# Reshaping a nanobody against inosine/xanthosine triphosphatase

A methionine at the very start of the target chain marked this binding site, lying among nonpolar side chains bordered by polar and charged loops. The target was inosine/xanthosine triphosphatase from the Parcubacteria group, and the binder was a nanobody.

Target sequence: MKIIIGSTSERKIDIARKILTEQLSLSTDLHIEGYKSNSGVPDTPYDKQTFDGSKNRAEDAKNNIPSADMWVGLESGLVERYGHIYEEAWCTIFTKDETFYGYSSGLKVPDFILGEMKKLNKEHCDVMAILEEKYGNLPNDTWGTYSGGMIAREVSLEEALRNTLIQIIAPDHSFYKQK

Starting nanobody: QVQLQESGGGLVQAGGSLTLSCAVSGLSFSRVVAGWFRQAPGKEREFVAAIIVVFGATYYTDSVKGRFTISRDNAKNTVFLQMNSLKPEDTAVYYCAAVGLRRNLDIRDESDYDYWGQGTQVTVSS

In silico complex, binder last:
């Protein structure tokens, strides 16, 4: 079974391999490879842009490698809920004939990070890069940097992928399989 | 109720072709693993081919690779087995089988399939 990840990020590919192997534990080998996709969204997507980025990555991979069985797009981004900013992840899965979407819970962006964005007049991704350079010992990971290493960004990417896959592979007694 | 209705069996000369059909009802067809198994006289039932419907991924036993093609028609909730270049050793009762896609499924193991058709006889004469 051939699966294309709409990214060349080692982190996204490794997360996809872990979750897909865990959840599609069939008696067949999974062939999982990355594809450098065009997300069509900014480096720090916001709200619908995060969803669009996940969809565009999967669609670009499908259009360029149509011989695969599954195409996966993963995108992280920011969302405002009730006056607060969170980081979440979105997943899009194409099969030959169907499309599936899912997303993660969000981790609140620290007020300090939002303050630095305003102070420096820079986007989230740029501020995170500046802080990593300035402090030198930070995790190379957005959620790890927020939490002092208590939680990592793969948690949200895994959740987004798992929440999307469950719509396909939930057991027969689930409501995803009821007519 | 889940039902599998096979059709298309019969007598054919060696080198000939035959198409088996299996209509699936009572399941979410896109979430099905569908397979063909066969049992020759005096032998155990063996795996022939399977398809994971939502993905279109196909699998075959070695002896039929390049000769048999499993496919599906989502609009008709039907799985097909196109059998080409038939040999006398392909003579068997062919069974359609199905199961809902899940984790830890061995698609080649008949014991993992929950639903079975009645079987259709395929006879290949020399």

Every structure here, like every rise, fall or lack of change, was a computational estimate rather than a measurement. Numbering is sequential along each chain, not by an antibody scheme.

Initially, Phe55 in the binder's CDR2 loop rested against target Met1, Met70, Thr95 and Ile168. In CDR1, Arg31 formed a salt bridge with target Glu98, while CDR3 ran beside the target stretch from Gln23 to Thr28.

## Trial 1: serine 28 to leucine

Predicted affinity rose, and this variant became the running best. In CDR1, serine had only grazed target Lys179, whereas leucine packed against it. Lysine's long hydrocarbon stem probably offered a suitable surface for the larger, nonpolar side chain.

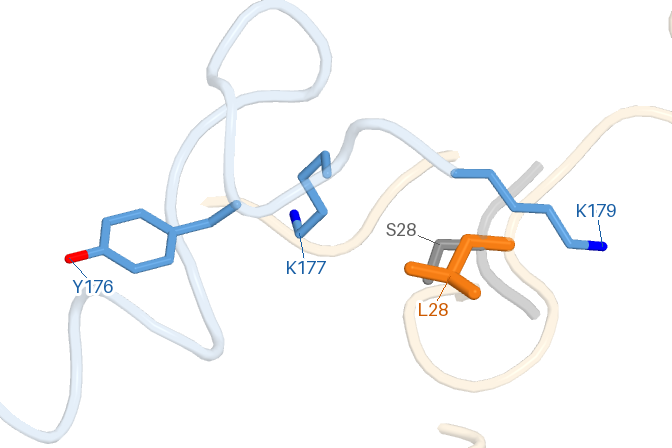
Serine 28 to leucine near target Lys177 and Lys179, with the old side chain gray, the new one orange and target residues blue. Dashes in these pictures mark polar contacts in a single prediction; the description keeps to bonds found in a majority of the models.

## Trial 2: serine 30 to aspartate, phenylalanine 55 to glutamate

This pair sent predicted affinity sharply down, leaving no reliable pose. Binder Phe55 had nestled among target Met1, Leu24, Met70, Thr95 and Ile168, and Ser30 had brushed target Glu98. Burying a charge in that nonpolar patch, or placing an acid beside Glu98, could have been responsible.

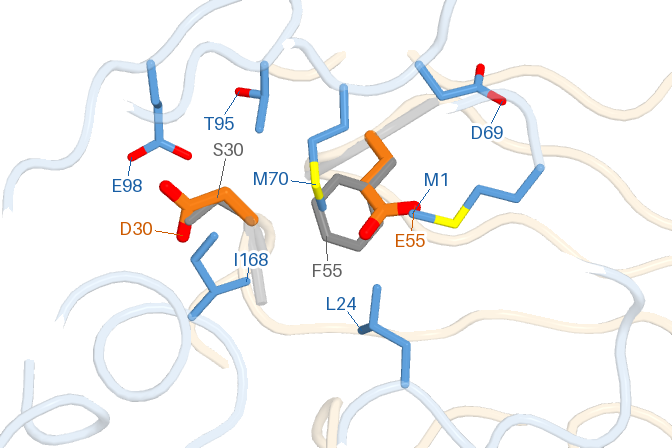
Phenylalanine 55 to glutamate and serine 30 to aspartate, overlaid on the earlier pose near target Met1, Met70 and Glu98.

## Trial 3: valine 54 to threonine, tyrosine 59 to lysine

Predicted affinity fell with these CDR2 mutations. Valine had packed against target Thr95 and Ile168, with a backbone hydrogen bond to Thr95, but the more polar threonine hardly touched them. Lysine lost tyrosine's contact with target Thr28, and CDR3 also loosened at target Ser25 and Thr28.

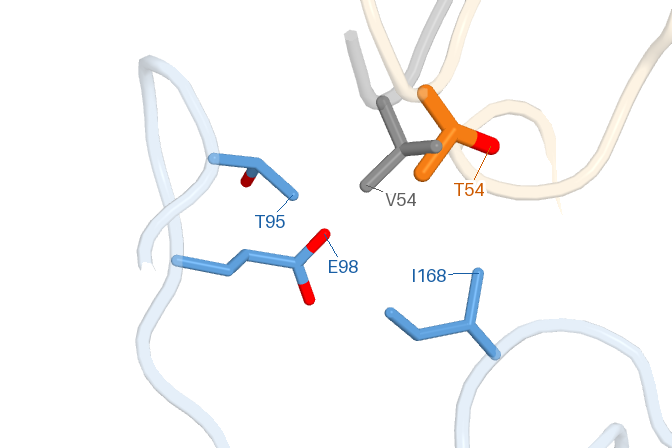
Valine 54 to threonine beside target Thr95, Glu98 and Ile168.

## Trial 4: phenylalanine 55 to tyrosine, leucine 101 to arginine, arginine 103 to asparagine

A large fall in predicted affinity followed, and the binder could not be placed with confidence. In CDR3, Leu101 had lain against target Leu26 and Ile169, and Arg103 against target Gln23. A charge at 101 or a hydroxyl at 55 may have suited nonpolar surroundings poorly, but no mutation was tested alone.

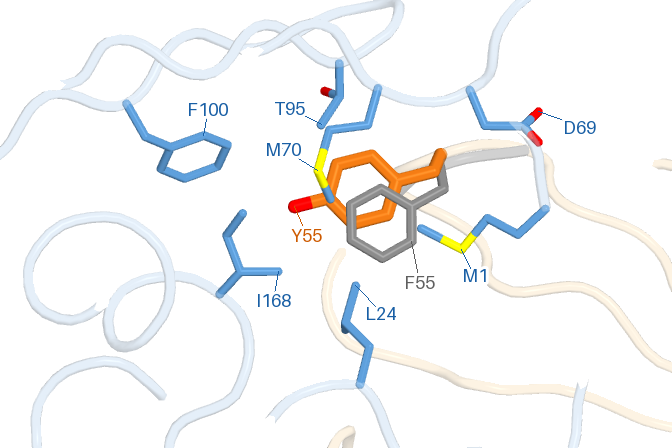
Phenylalanine 55 to tyrosine, overlaid on the earlier pose among target Met1, Leu24, Met70 and Ile168.

## Trial 5: leucine 28 to alanine, arginine 108 to proline

Predicted affinity fell steeply, with no dependable pose. Alanine removed most of the side chain that had met target Lys179. Binder Arg108 had made no lasting contact, so any harm from proline may have come from constraining the CDR3 backbone.

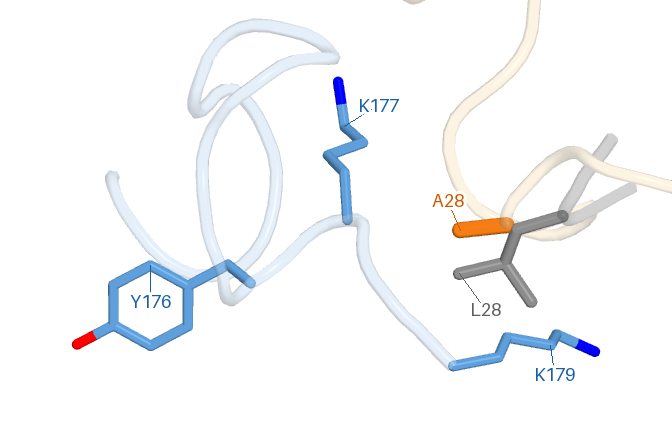
Leucine 28 to alanine near target Tyr176, Lys177 and Lys179.

## Trial 6: valine 54 to arginine, glycine 56 to alanine, isoleucine 107 to glutamine

Here too predicted affinity fell far, and the pose was uncertain. Binder Val54 had contacted target Thr95 and Ile168, and binder Ile107 target Thr28. Longer polar replacements plausibly disrupted that packing, while losing glycine may have strained CDR2.

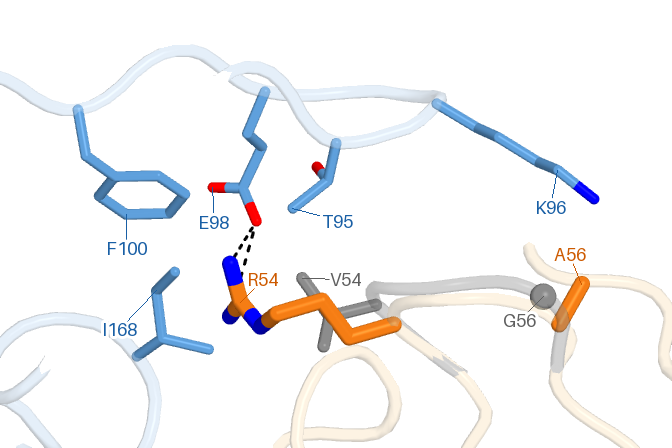
Valine 54 to arginine and glycine 56 to alanine near target Thr95, Lys96 and Ile168.

## Trial 7: leucine 105 to aspartate

This single mutation lowered predicted affinity. Leucine had packed against target Leu26 while its backbone hydrogen-bonded to that of target Ser25. Aspartate kept neither interaction, and binder residues 104, 106 and 107 lost contacts too, suggesting that one hydrophobic side chain had steadied the whole segment.

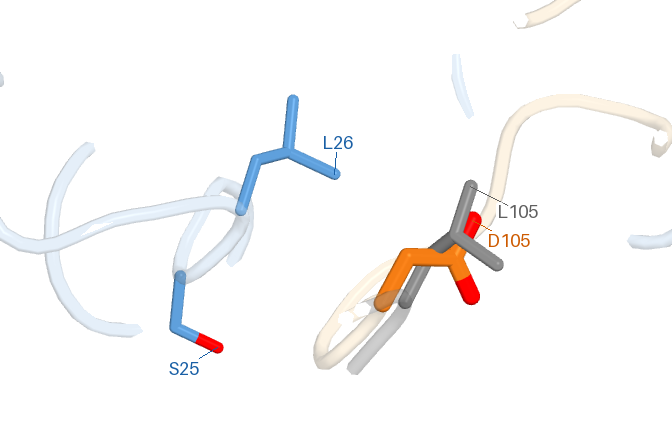
Leucine 105 to aspartate beside target Ser25 and Leu26.

## Trial 8: glycine 56 to aspartate, leucine 101 to isoleucine

Predicted affinity rose, and both mutations joined Leu28 in the running best. Glycine had merely skimmed target Asp69, whereas aspartate formed a salt bridge with target Lys96. Isoleucine preserved leucine's contacts with target Leu26, Ile169 and Lys177 and added Ile168. Charge pairing, a closer nonpolar fit or both could explain the gain.

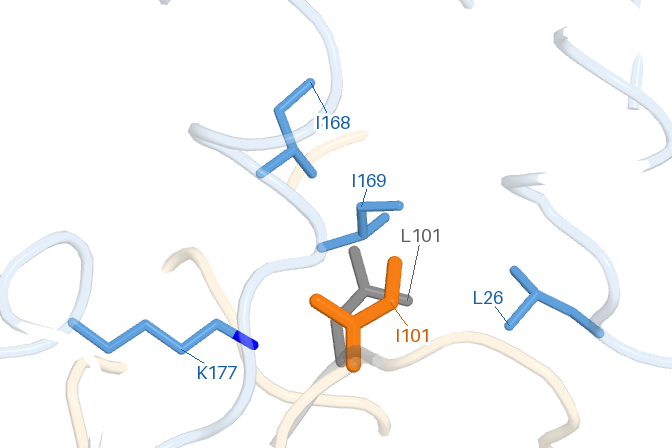
Leucine 101 to isoleucine among target Leu26, Ile168, Ile169 and Lys177.

## Trial 9: arginine 108 to phenylalanine, aspartate 114 to lysine

A rise in predicted affinity carried both mutations forward. In the running best, arginine had hydrogen-bonded to the backbone of target Ser27; phenylalanine instead laid its ring against Ser27 and Thr28. Neither residue at binder position 114 made a stable contact, although lysine may have eased the repulsion from target Asp172 suggested by the starting structure.

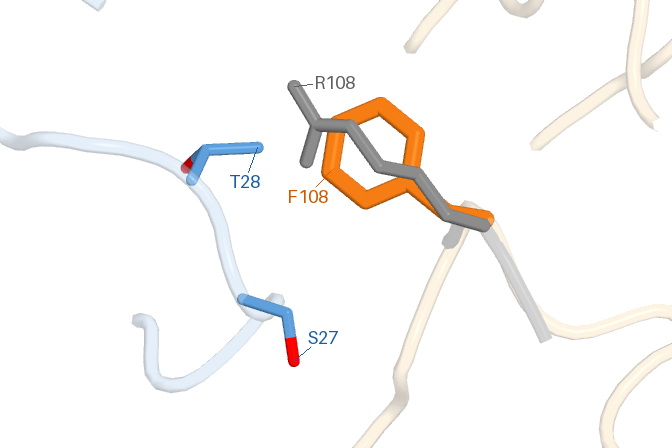
Arginine 108 to phenylalanine beside target Ser27 and Thr28.

## Trial 10: aspartate 56 to asparagine, aspartate 106 to asparagine

Predicted affinity was essentially unchanged, so the running best stood. Binder Asn56 gave up the salt bridge to target Lys96, while Asn106 touched target Ser27 as aspartate had. Either the bridge contributed little or the second mutation offset its loss.

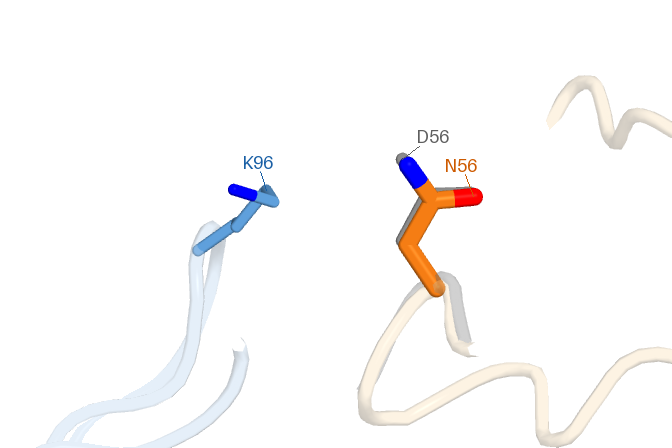
Aspartate 56 to asparagine beside target Lys96.

## Trial 11: valine 32 to leucine, isoleucine 101 to valine

Together these lowered predicted affinity. One carbon shorter than isoleucine, binder Val101 still met target Leu26 and Lys177 but no longer packed against Ile168 or Ile169. That loss offered a likely explanation, though binder position 32, without a stable contact before or after, could have acted indirectly.

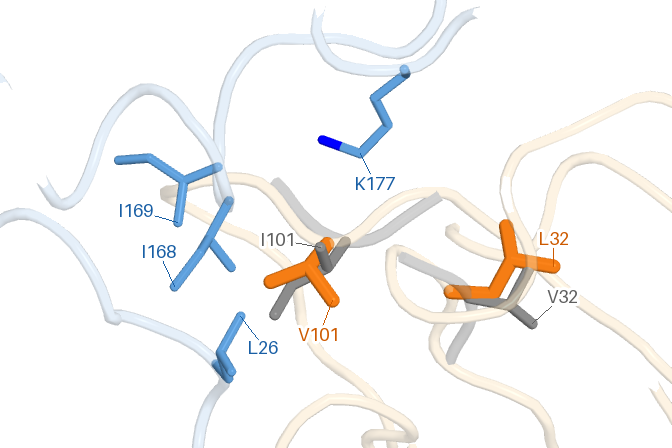
Isoleucine 101 to valine and valine 32 to leucine, with target Leu26, Ile168 and Ile169.

## Trial 12: phenylalanine 55 to tryptophan, leucine 105 to asparagine

Predicted affinity fell heavily. Tryptophan reached target Asp69 but lost Ile168, and binder Ile101 lost its packing against target Leu26 and Ile169. Asparagine retained leucine's contacts with target Ser25 and Leu26. The bulkier ring may have shifted the interface, although a polar amide against Leu26 could also have been costly.

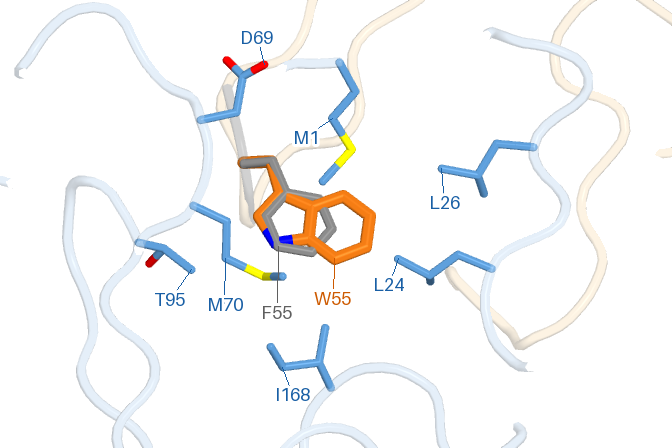
Phenylalanine 55 to tryptophan among target Met1, Asp69, Met70 and Ile168.

## Trial 13: tyrosine 59 to isoleucine, aspartate 106 to serine

The result was a fall in predicted affinity. Isoleucine kept tyrosine's contact with target Thr28, and serine exchanged packing against target Ser27 for a hydrogen bond. Binder Phe108 lost target Thr28, but binder Ile107 gained target Leu26, so the contacts gave no clear explanation.

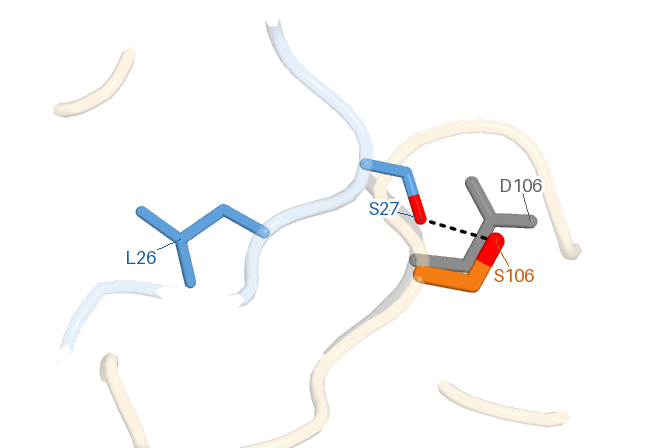
Aspartate 106 to serine beside target Leu26 and Ser27.

## Trial 14: phenylalanine 55 to methionine, isoleucine 101 to leucine, phenylalanine 108 to tyrosine

Predicted affinity fell. Methionine lost target Thr95 and Ile168, leucine also lost Ile168, and tyrosine lost target Thr28. Each mutation was chemically conservative, yet the thinner packing apparently outweighed contacts gained elsewhere.

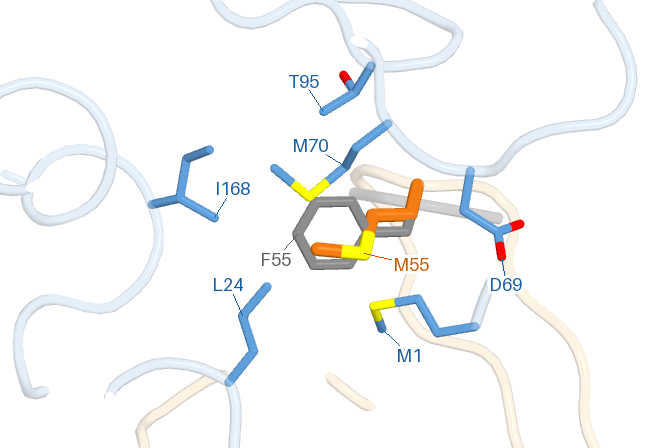
Phenylalanine 55 to methionine among target Met1, Met70, Thr95 and Ile168.

## Trial 15: glycine 100 to tyrosine, arginine 102 to lysine, aspartate 106 to asparagine

Predicted affinity rose, and all three mutations were kept. Tyrosine packed against target Asp172 and Lys177, which glycine had scarcely reached. Lysine replaced arginine's glancing contacts with a salt bridge to target Asp172, while asparagine stayed against target Ser27. The new contacts probably helped, but their shares could not be separated.

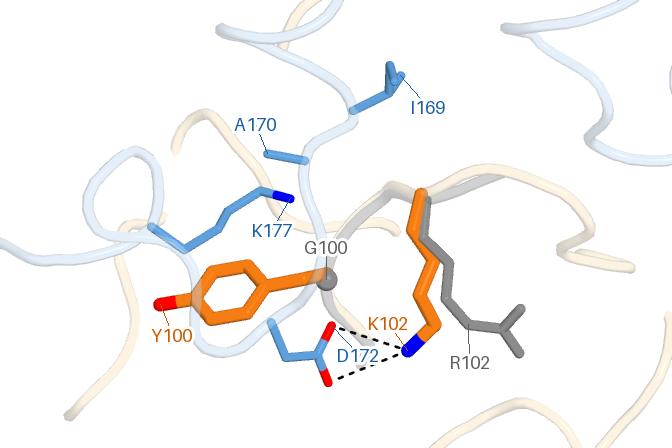
Arginine 102 to lysine and glycine 100 to tyrosine near target Asp172 and Lys177.

## The final design

The design from trial 15 was the best overall, with predicted affinity far above the start and a confidently modelled interface. It carried Leu28, Asp56, Tyr100, Ile101, Lys102, Asn106, Phe108 and Lys114.

Final nanobody: QVQLQESGGGLVQAGGSLTLSCAVSGLLFSRVVAGWFRQAPGKEREFVAAIIVVFDATYYTDSVKGRFTISRDNAKNTVFLQMNSLKPEDTAVYYCAAVYIKRNLNIFDESDYKYWGQGTQVTVSS

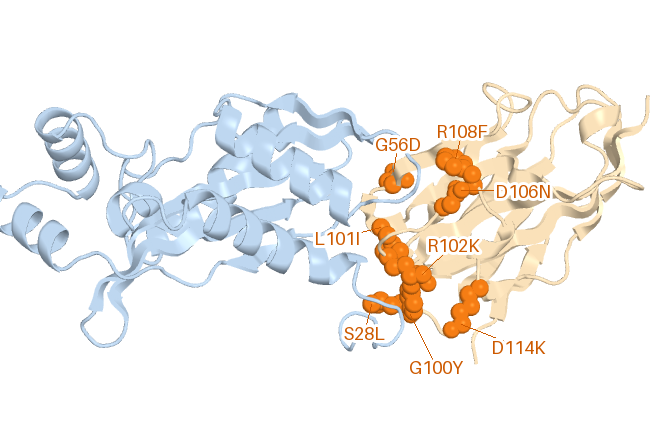
The final complex, with the target pale blue, the binder pale orange and mutated side chains as orange spheres.

## What this target wanted from a binder

The predictions favored a closely fitted nonpolar center: binder Phe55 in the target patch around Met1, Val54 alongside it, Ile101 against target Leu26, Ile168 and Ile169, and Leu105 over target Leu26. Backbone hydrogen bonds tied CDR3 to target Ser25 and Leu26.

At the rim, favored designs set large hydrophobic or aromatic side chains against target loops: binder Leu28 on Lys179, Tyr59 and Phe108 on Thr28, and Tyr100 on Lys177. Binder Arg31 and Lys102 paired with target Glu98 and Asp172 respectively, while the need for a charge at binder position 56 remained uncertain.

The predictions argued against charged or polar replacements in the center, shortening Ile101, exchanging Phe55 even for similar residues, and proline at binder position 108. Of these cautions, only the one against aspartate at 105 rested on a mutation tested alone.